The binder covered a largely hydrophobic face of the YchJ-like middle NTF2-like domain-containing protein from Burkholderiales, formed by several strands and a helix and bordered by an acidic loop.

Target: MTLSRPDACPCGGASPAPAGRAPAPRYAACCGRFIDGGEAAPTALELMRSRYSAYVLGATDYLRATWDARTCPADLDADPTAPDAPRWLGLAVKRHAQADARHAEVEFVARYKLGGRAYRLHETSRFERDEHGFWRYVDGDVSER

Starting minibinder, 63 residues: DDDDDDDDLARIRRRRRRVRARIDGRWRDLYAYKTKQGLIFFFDPDGDIIAMSFFYHPYYYYQ

In silico complex, binder last:
Amino acid sequence: MTLSRPDACPCGGASPAPAGRAPAPRYAACCGRFIDGGEAAPTALELMRSRYSAYVLGATDYLRATWDARTCPADLDADPTAPDAPRWLGLAVKRHAQADARHAEVEFVARYKLGGRAYRLHETSRFERDEHGFWRYVDGDVSER
Amino acid sequence: DDDDDDDDLARIRRRRRRVRARIDGRWRDLYAYKTKQGLIFFFDPDGDIIAMSFFYHPYYYYQ
């Protein structure tokens, strides 16, 4: 597990808007606010991006804290050096929609390598805001393409 | 063959189990493997990865 934090944010500042030529935001001013800084992500989009960064960094406590308790794996250990851990290559966000005060979706593609081969994770993730106002990851719909 | 399948993918395939999962809006009989990172890999019957999810809660398990 890496002990240092990256200069550029692993999420790349991914959003449905075209990125243009702008460089990736600084980690400390982006996902680092949530993972290390104690701030709650104010939208499902920012939460989803921060959870991607947390997978890259192996931030298990953050992943657990932002996971709906009903769906969070009991044995969660996000060690990025584990033999079955993918190596993350990038994130693109296709859509962010908030259906009401407590429900939102984010459709994204994360690229990864496993066993020397490149693959795509394409999911529409569902998020719910709890009674204290914190967004939590719940589950998602998987796409093959 | 098994000697050529000692990479990380081969180990994942050996630990997979049968599930009924929803992919692209349709229920399918597939194989799945959940990592300790909370990631789930989905495989076709030939053992190829066809999808992954940050989370999968399979509704059905075959014996």
């Amino acid at each position: 597990m890496t002990l240092s934090r990256p200069d550029a944010c692993p999420c790349g500042g991914a959003s449905p808007a075209p990125a243009g030529r702008a460089p990736a935001p600084r980690y400390a001013a982006c996902c680092g606010r949530f993972i290390d800084g104690g701030e709650a992500a104010p939208t499902a989009l920012e939460l989803m991006r921060s959870r991607y960064s947390a997978y890259v960094l192996g931030a298990t406590d953050y992943l657990r804290a932002t996971w709906d308790a009903r769906t969070c794996p009991a044995d969660l250990d996000a060690d990025p050096t584990a033999p079955d851990a993918p190596r993350w290559l990038g994130l693109a966000v296709k859509r962010h929609a908030q259906a009401d005060a407590r429900h939102a979706e984010v459709e994204f593609v994360a690229r990864y390598k496993l066993g020397g081969r490149a693959y795509r994770l394409h999911e529409t993730s569902r998020f719910e805001r709890d009674e204290h106002g914190f967004w939590r990851y719940v589950d998602g719909d998987v796409s093959e393409r | 063959d098994d000697d050529d399948d000692d990479d990380d993918l081969a180990r994942i395939r050996r630990r997979r189990r049968r599930v009924r999962a929803r992919i692209d809006g349709r229920w399918r009989d597939l194989y799945a493997y959940k990592t300790k990172q909370g990631l789930i890999f989905f495989f076709d019957p030939d053992g190829d990865i066809i999808a992954m999810s940050f989370f999968y809660h399979p509704y059905y398990y075959y014996q």

All structures and binding effects described here were computed, and none was measured.

At the start, binder Leu39, Phe41, Met52 and Phe54 lay against a patch including target Tyr55, Trp88, Tyr112 and Leu121. The backbones of binder Asp24 and Lys36 paired with target Val142 and Asp77, respectively.

## Design 1

With the loop mutations Asp24→Pro and Phe54→Lys, the binder was predicted to bind more weakly. Proline, lacking an amide hydrogen, lost the backbone pairing with target Val142. Lys54 formed a salt bridge with target Glu123 but gave up packing against Tyr55, Trp88, Phe108 and Leu121. Either loss could explain the decline.

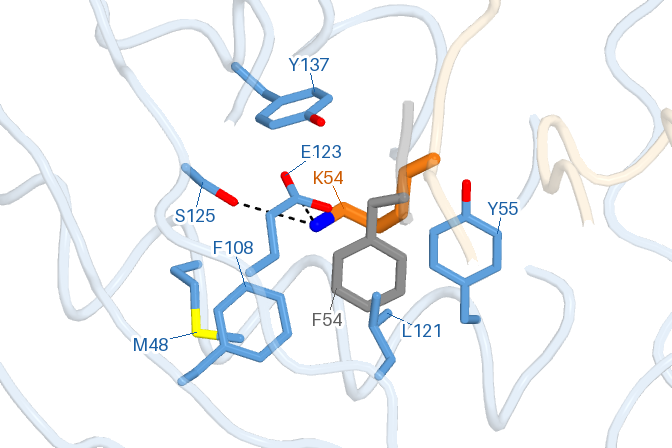
Phe54→Lys, with the old side chain gray, the new one orange, and target residues including Tyr55, Phe108 and Glu123 blue. Dashes in these pictures mark polar contacts in a single prediction; the text follows the consensus of the predictions, so the two can differ.

## Design 2

Ile49→Leu in a loop and Met52→Phe in strand 4 made predicted binding far weaker. Ile49 had touched target Tyr119, while Met52 had nestled among target Pro86, Trp88, Tyr112 and Leu121. A rigid ring may have crowded that site, but no reliable complex emerged to show it.

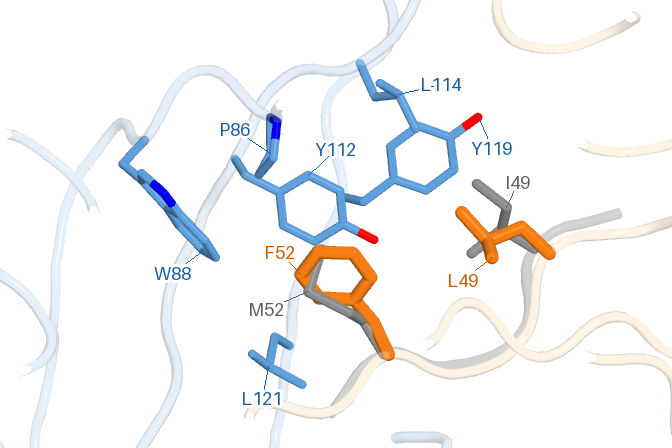
Met52→Phe and Ile49→Leu near target Trp88, Tyr112 and Tyr119.

## Design 3

Leu9→Glu in the helix and Gln37→Arg in a loop left predicted binding about the same. Arg37 traded hydrogen bonds with target Tyr55 and Asp79 for one with Asp77 and a salt bridge with Asp84. Binder Gly38 took over the bond to Tyr55, perhaps compensating.

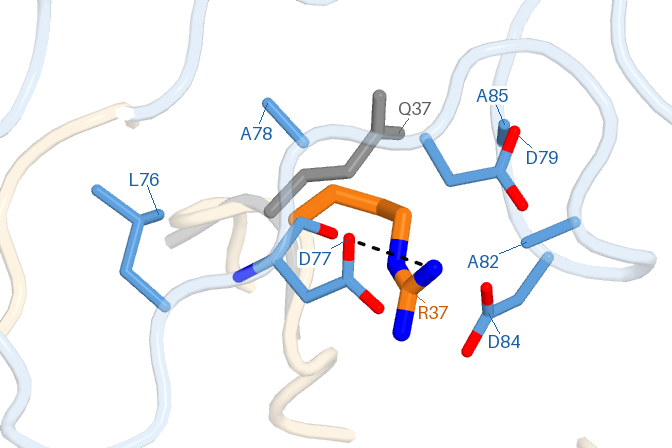
Gln37→Arg beside target Asp77, Asp84 and Ala85.

## Design 4

A design carrying Lys36→Gln, Gln37→Ile, Ile49→Pro and Phe54→Leu was predicted to bind far more weakly. These loop positions had engaged the target's acidic loop, Tyr119 and the patch around Trp88. The binder could not be placed with confidence, leaving the cause unresolved.

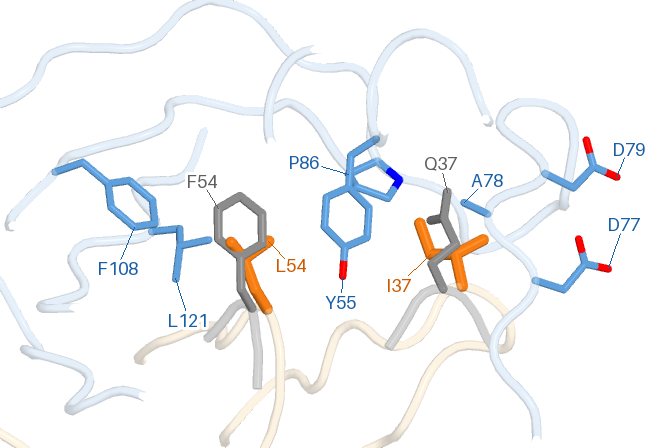
Phe54→Leu and Gln37→Ile with target Tyr55, Asp77 and Phe108.

## Design 5

Predicted binding weakened with Ile12→Val in the helix and Gln37→Asp. The shorter Val12 lost target Leu114 and only grazed Asp84. Asp37 still touched target Ala78 but lost glutamine's hydrogen bonds, and its charge may have suited the acidic loop poorly.

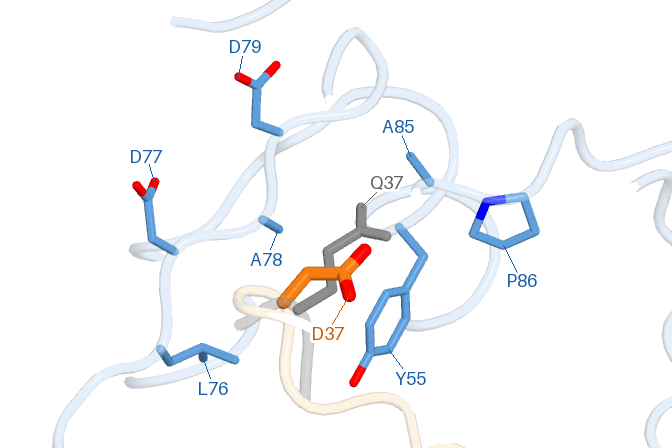
Gln37→Asp near target Asp77, Ala78 and Asp79.

## Design 6

Arg22→Tyr, Arg28→Thr and Phe42→His in the strands, together with Lys36→His, gave far weaker predicted binding. Previously, Arg28 had formed a salt bridge with target Glu144, Phe42 had covered target Val142, and Lys36 had paired with target Asp77. The new complex was too uncertain to reveal which contacts survived.

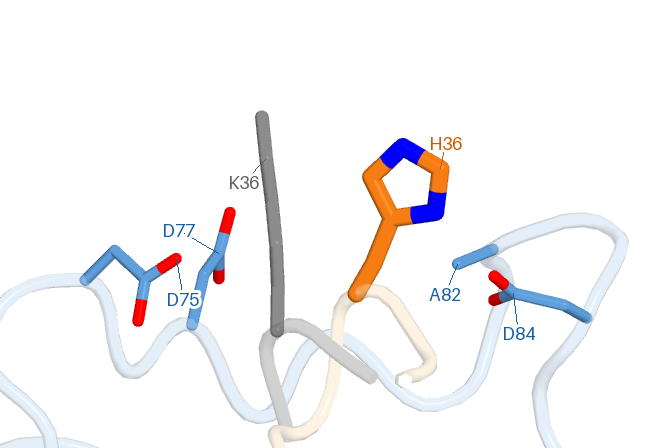
Lys36→His among target Asp75, Asp77 and Asp84.

## Design 7

With Lys34→Arg in strand 2 and Met52→Ala in strand 4, the binder was predicted to bind more tightly. Arg34 formed a salt bridge with target Asp75. Ala52 kept target Tyr112 and Leu121 while releasing Pro86 and Trp88. Binder Phe41 now reached Pro86, and binder Asp48 paired with target Arg117. The smaller side chain may have let the sheet settle, though neither mutation was tested alone. This replaced the starting sequence as the working design.

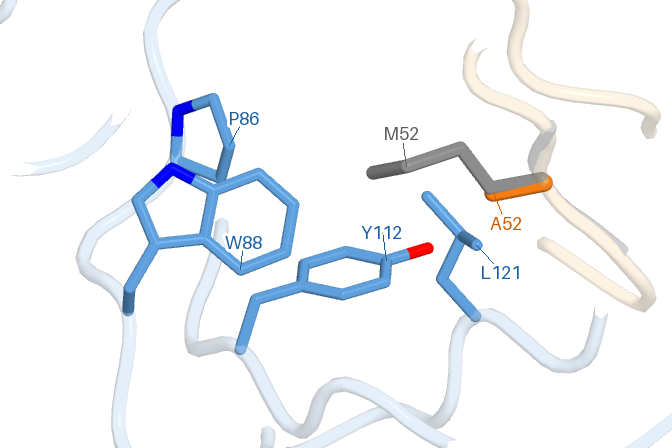
Met52→Ala against target Pro86, Trp88, Tyr112 and Leu121.

## Design 8

Phe42→Asp in strand 3 and Ile50→Thr in strand 4 sharply weakened predicted binding. Asp42 lost target Val142, as did binder Ile23, and Thr50 scarcely reached target Glu144. The smaller, polar side chains probably stripped nonpolar cover from the target's last strand, which new backbone bonds nearby did not offset.

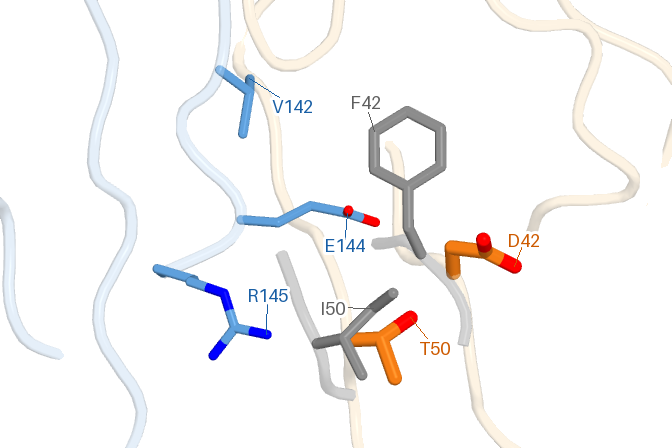
Ile50→Thr and Phe42→Asp beside target Val142, Glu144 and Arg145.

## Design 9

The combination of Asp24→Glu, Gly38→Asp, Ala52→Val and Phe55→Gln was predicted to bind far more weakly. Gly38 in strand 3 had lain near target Trp67 and Leu76, where a carboxylate could be costly, and branched valine may have fitted poorly in place of Ala52. Without a dependable structure, both ideas remained conjecture.

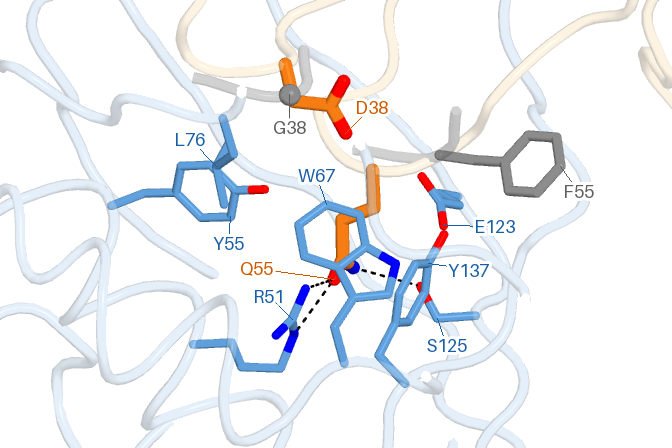
Phe55→Gln and Gly38→Asp with target Trp67, Leu76 and Tyr137.

## Design 10

Predicted binding held steady after the loop mutations Phe54→Met and Tyr56→Val. Flexible, nonpolar Met54 preserved the packing against target Tyr55, Trp88, Phe108 and Leu121, and Val56 still touched target Pro73. Neither position appeared to need a ring.

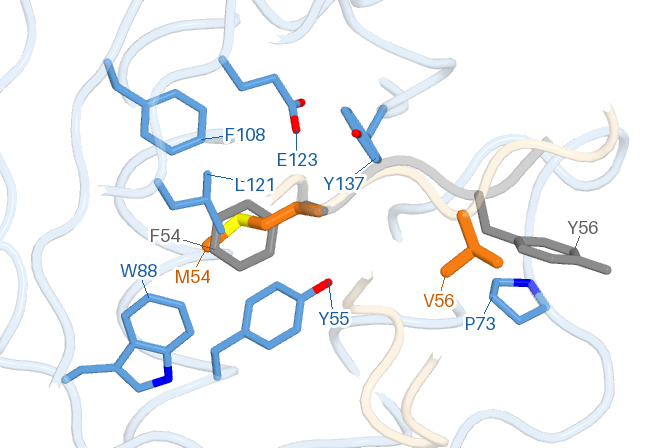
Phe54→Met and Tyr56→Val near target Pro73, Trp88 and Phe108.

## Design 11

Asp5→Glu in the helix and Arg34→Tyr made little difference to predicted binding. Glu5 added a hydrogen bond to the backbone of target Gly116. Tyr34 replaced the salt bridge to target Asp75 with a hydrogen bond and leaned on Pro73, apparently an even exchange overall.

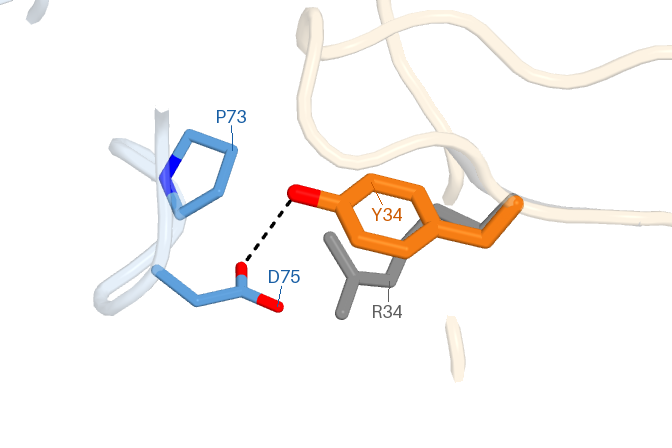
Arg34→Tyr beside target Pro73 and Asp75.

## Design 12

With Asp48→Asn and Tyr56→Arg, both in loops, the binder was predicted to bind about as tightly. The salt bridge to target Arg117 and the packing against target Pro73 both disappeared, suggesting that neither contributed much.

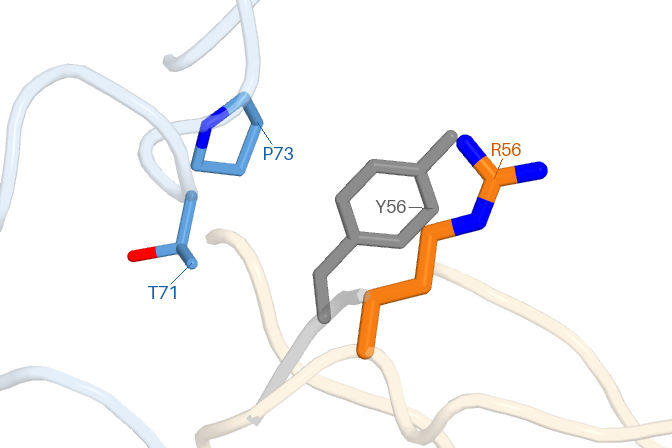
Tyr56→Arg near target Thr71 and Pro73.

## Design 13

Lys36→Phe and Ile50→Tyr led to weaker predicted binding. Phe36 kept its backbone pairing with target Asp77 but removed a positive charge beside the acidic loop. Tyr50 gained hydrogen bonds to target Glu144 and Arg145, while binder Arg28 lost Glu144 and binder Phe42 lost target Val142. The new bonds may have displaced more useful contacts.

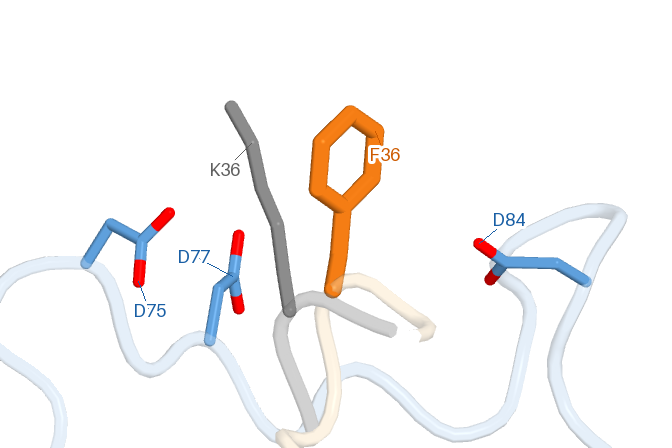
Lys36→Phe among target Asp75, Asp77 and Asp84.

## Design 14

Predicted binding was essentially unchanged by Arg34→Phe and Phe55→Tyr. Phe34 lost target Asp75, again suggesting a dispensable salt bridge. The binder's new Tyr55 kept the backbone bond to target Tyr137 and the packing against Asp139, its hydroxyl adding no evident contact.

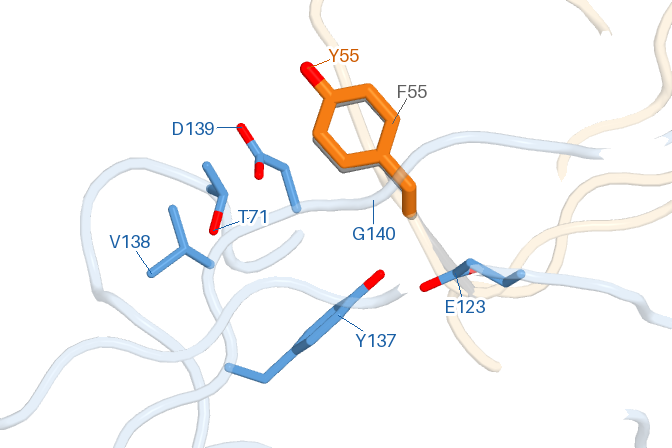
Binder Phe55→Tyr near target Tyr137 and Asp139.

## Design 15

Thr35→Asn in strand 2, joined by Phe54→Met, Phe55→Gly and Tyr56→Val, produced a binder predicted to bind more tightly. Asn35 gained a hydrogen bond to the backbone of target Asp84, and Met54 added a backbone bond to target Tyr55. Gly55 retained the bond to target Tyr137, while Val56 moved onto target Gly140 and Val142. Binder Arg34 lost its salt bridge.

Met54 and Val56 together had been neutral in design 10, so the gain presumably involved Asn35, Gly55 or both. Glycine's flexibility may have let the loop reseat. This became the working design.

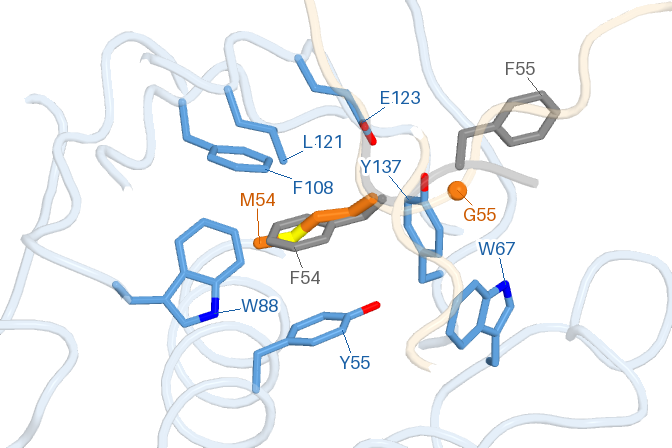
Phe54→Met and Phe55→Gly with target Tyr55, Trp88 and Tyr137.

## Design 16

Far weaker binding was predicted for Phe41→Val in strand 3 with Ala51→Leu in strand 4. Val41 lost target Pro86 and hardly reached Tyr112 or Leu114, and binder Leu39 came away from target Tyr55 and Trp88. Leu51 gained packing against target Val142 and Glu144. Either the missing ring or the added bulk could have unseated the sheet.

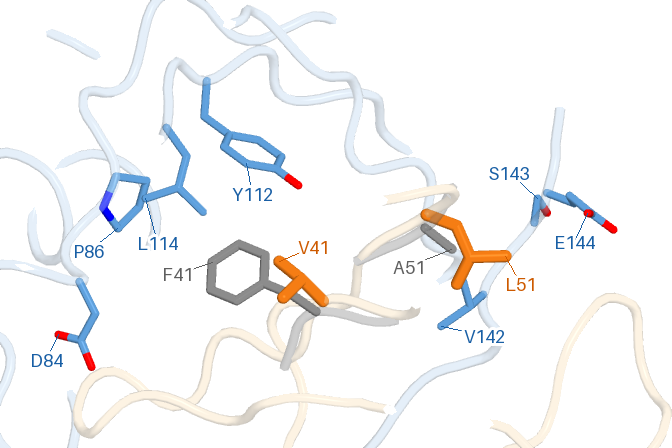
Phe41→Val and Ala51→Leu near target Tyr112, Leu114 and Val142.

## Design 17

The loop mutations Lys36→Arg and Pro58→His left predicted binding much as it was. Arg36 added a salt bridge with target Asp77, and His58 a hydrogen bond with target Arg126, while binder Phe42 lost target Val142. The polar gains may have merely balanced the lost packing.

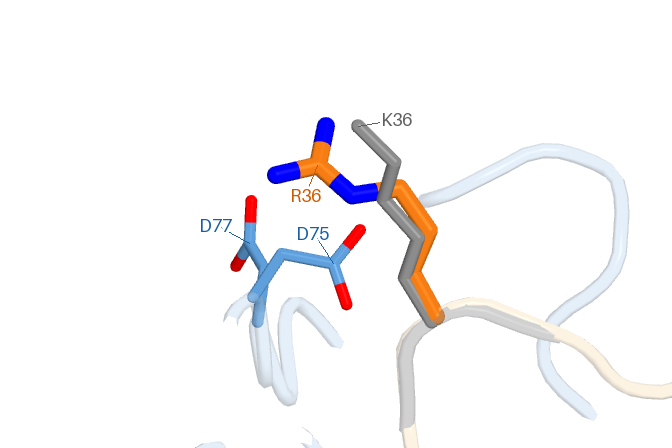
Lys36→Arg beside target Asp75 and Asp77.

## What the predictions favored

Design 15 was the best overall and was predicted to bind far more tightly than the start. It carried Lys34→Arg, Thr35→Asn, Met52→Ala, Phe54→Met, Phe55→Gly and Tyr56→Val.

Final sequence: DDDDDDDDLARIRRRRRRVRARIDGRWRDLYAYRNKQGLIFFFDPDGDIIAASMGVHPYYYYQ

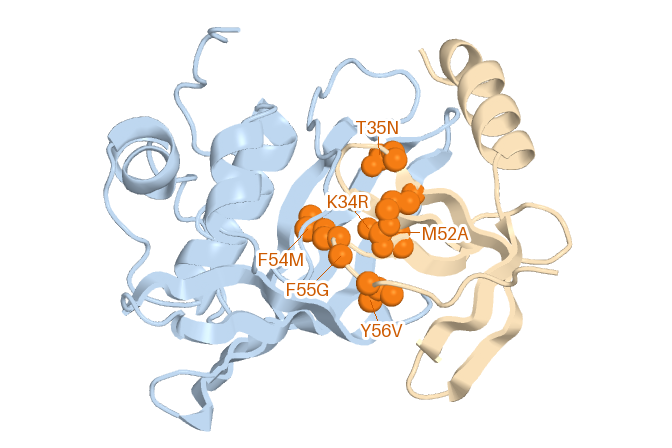
The final complex, with the target pale blue, the binder pale orange, and side chains that differ from the start as orange spheres.

The predictions favored a nonpolar center against target Tyr55, Trp88, Phe108, Tyr112 and Leu121: binder Leu39, Phe41, a small Ala52, and Met or Phe at 54. Binder Phe42 and Ile50 covered the target's last strand, alongside the backbone pairing of Asp24 and the salt bridge of Arg28. Facing the acidic loop, the favored binder had Asn35, Lys or Arg at 36, and Gln or Arg at 37. Gly55 and Val56 suited the loop after strand 4, while salt bridges from binder positions 34 and 48 appeared optional.

Designs predicted to bind more weakly included those with a charge at binder position 42 or 54, aspartate at 37 or 38, proline at 24, a small residue at 41, or added bulk at 50 through 52. Because mutations always came in groups, each of these cautions remains an inference.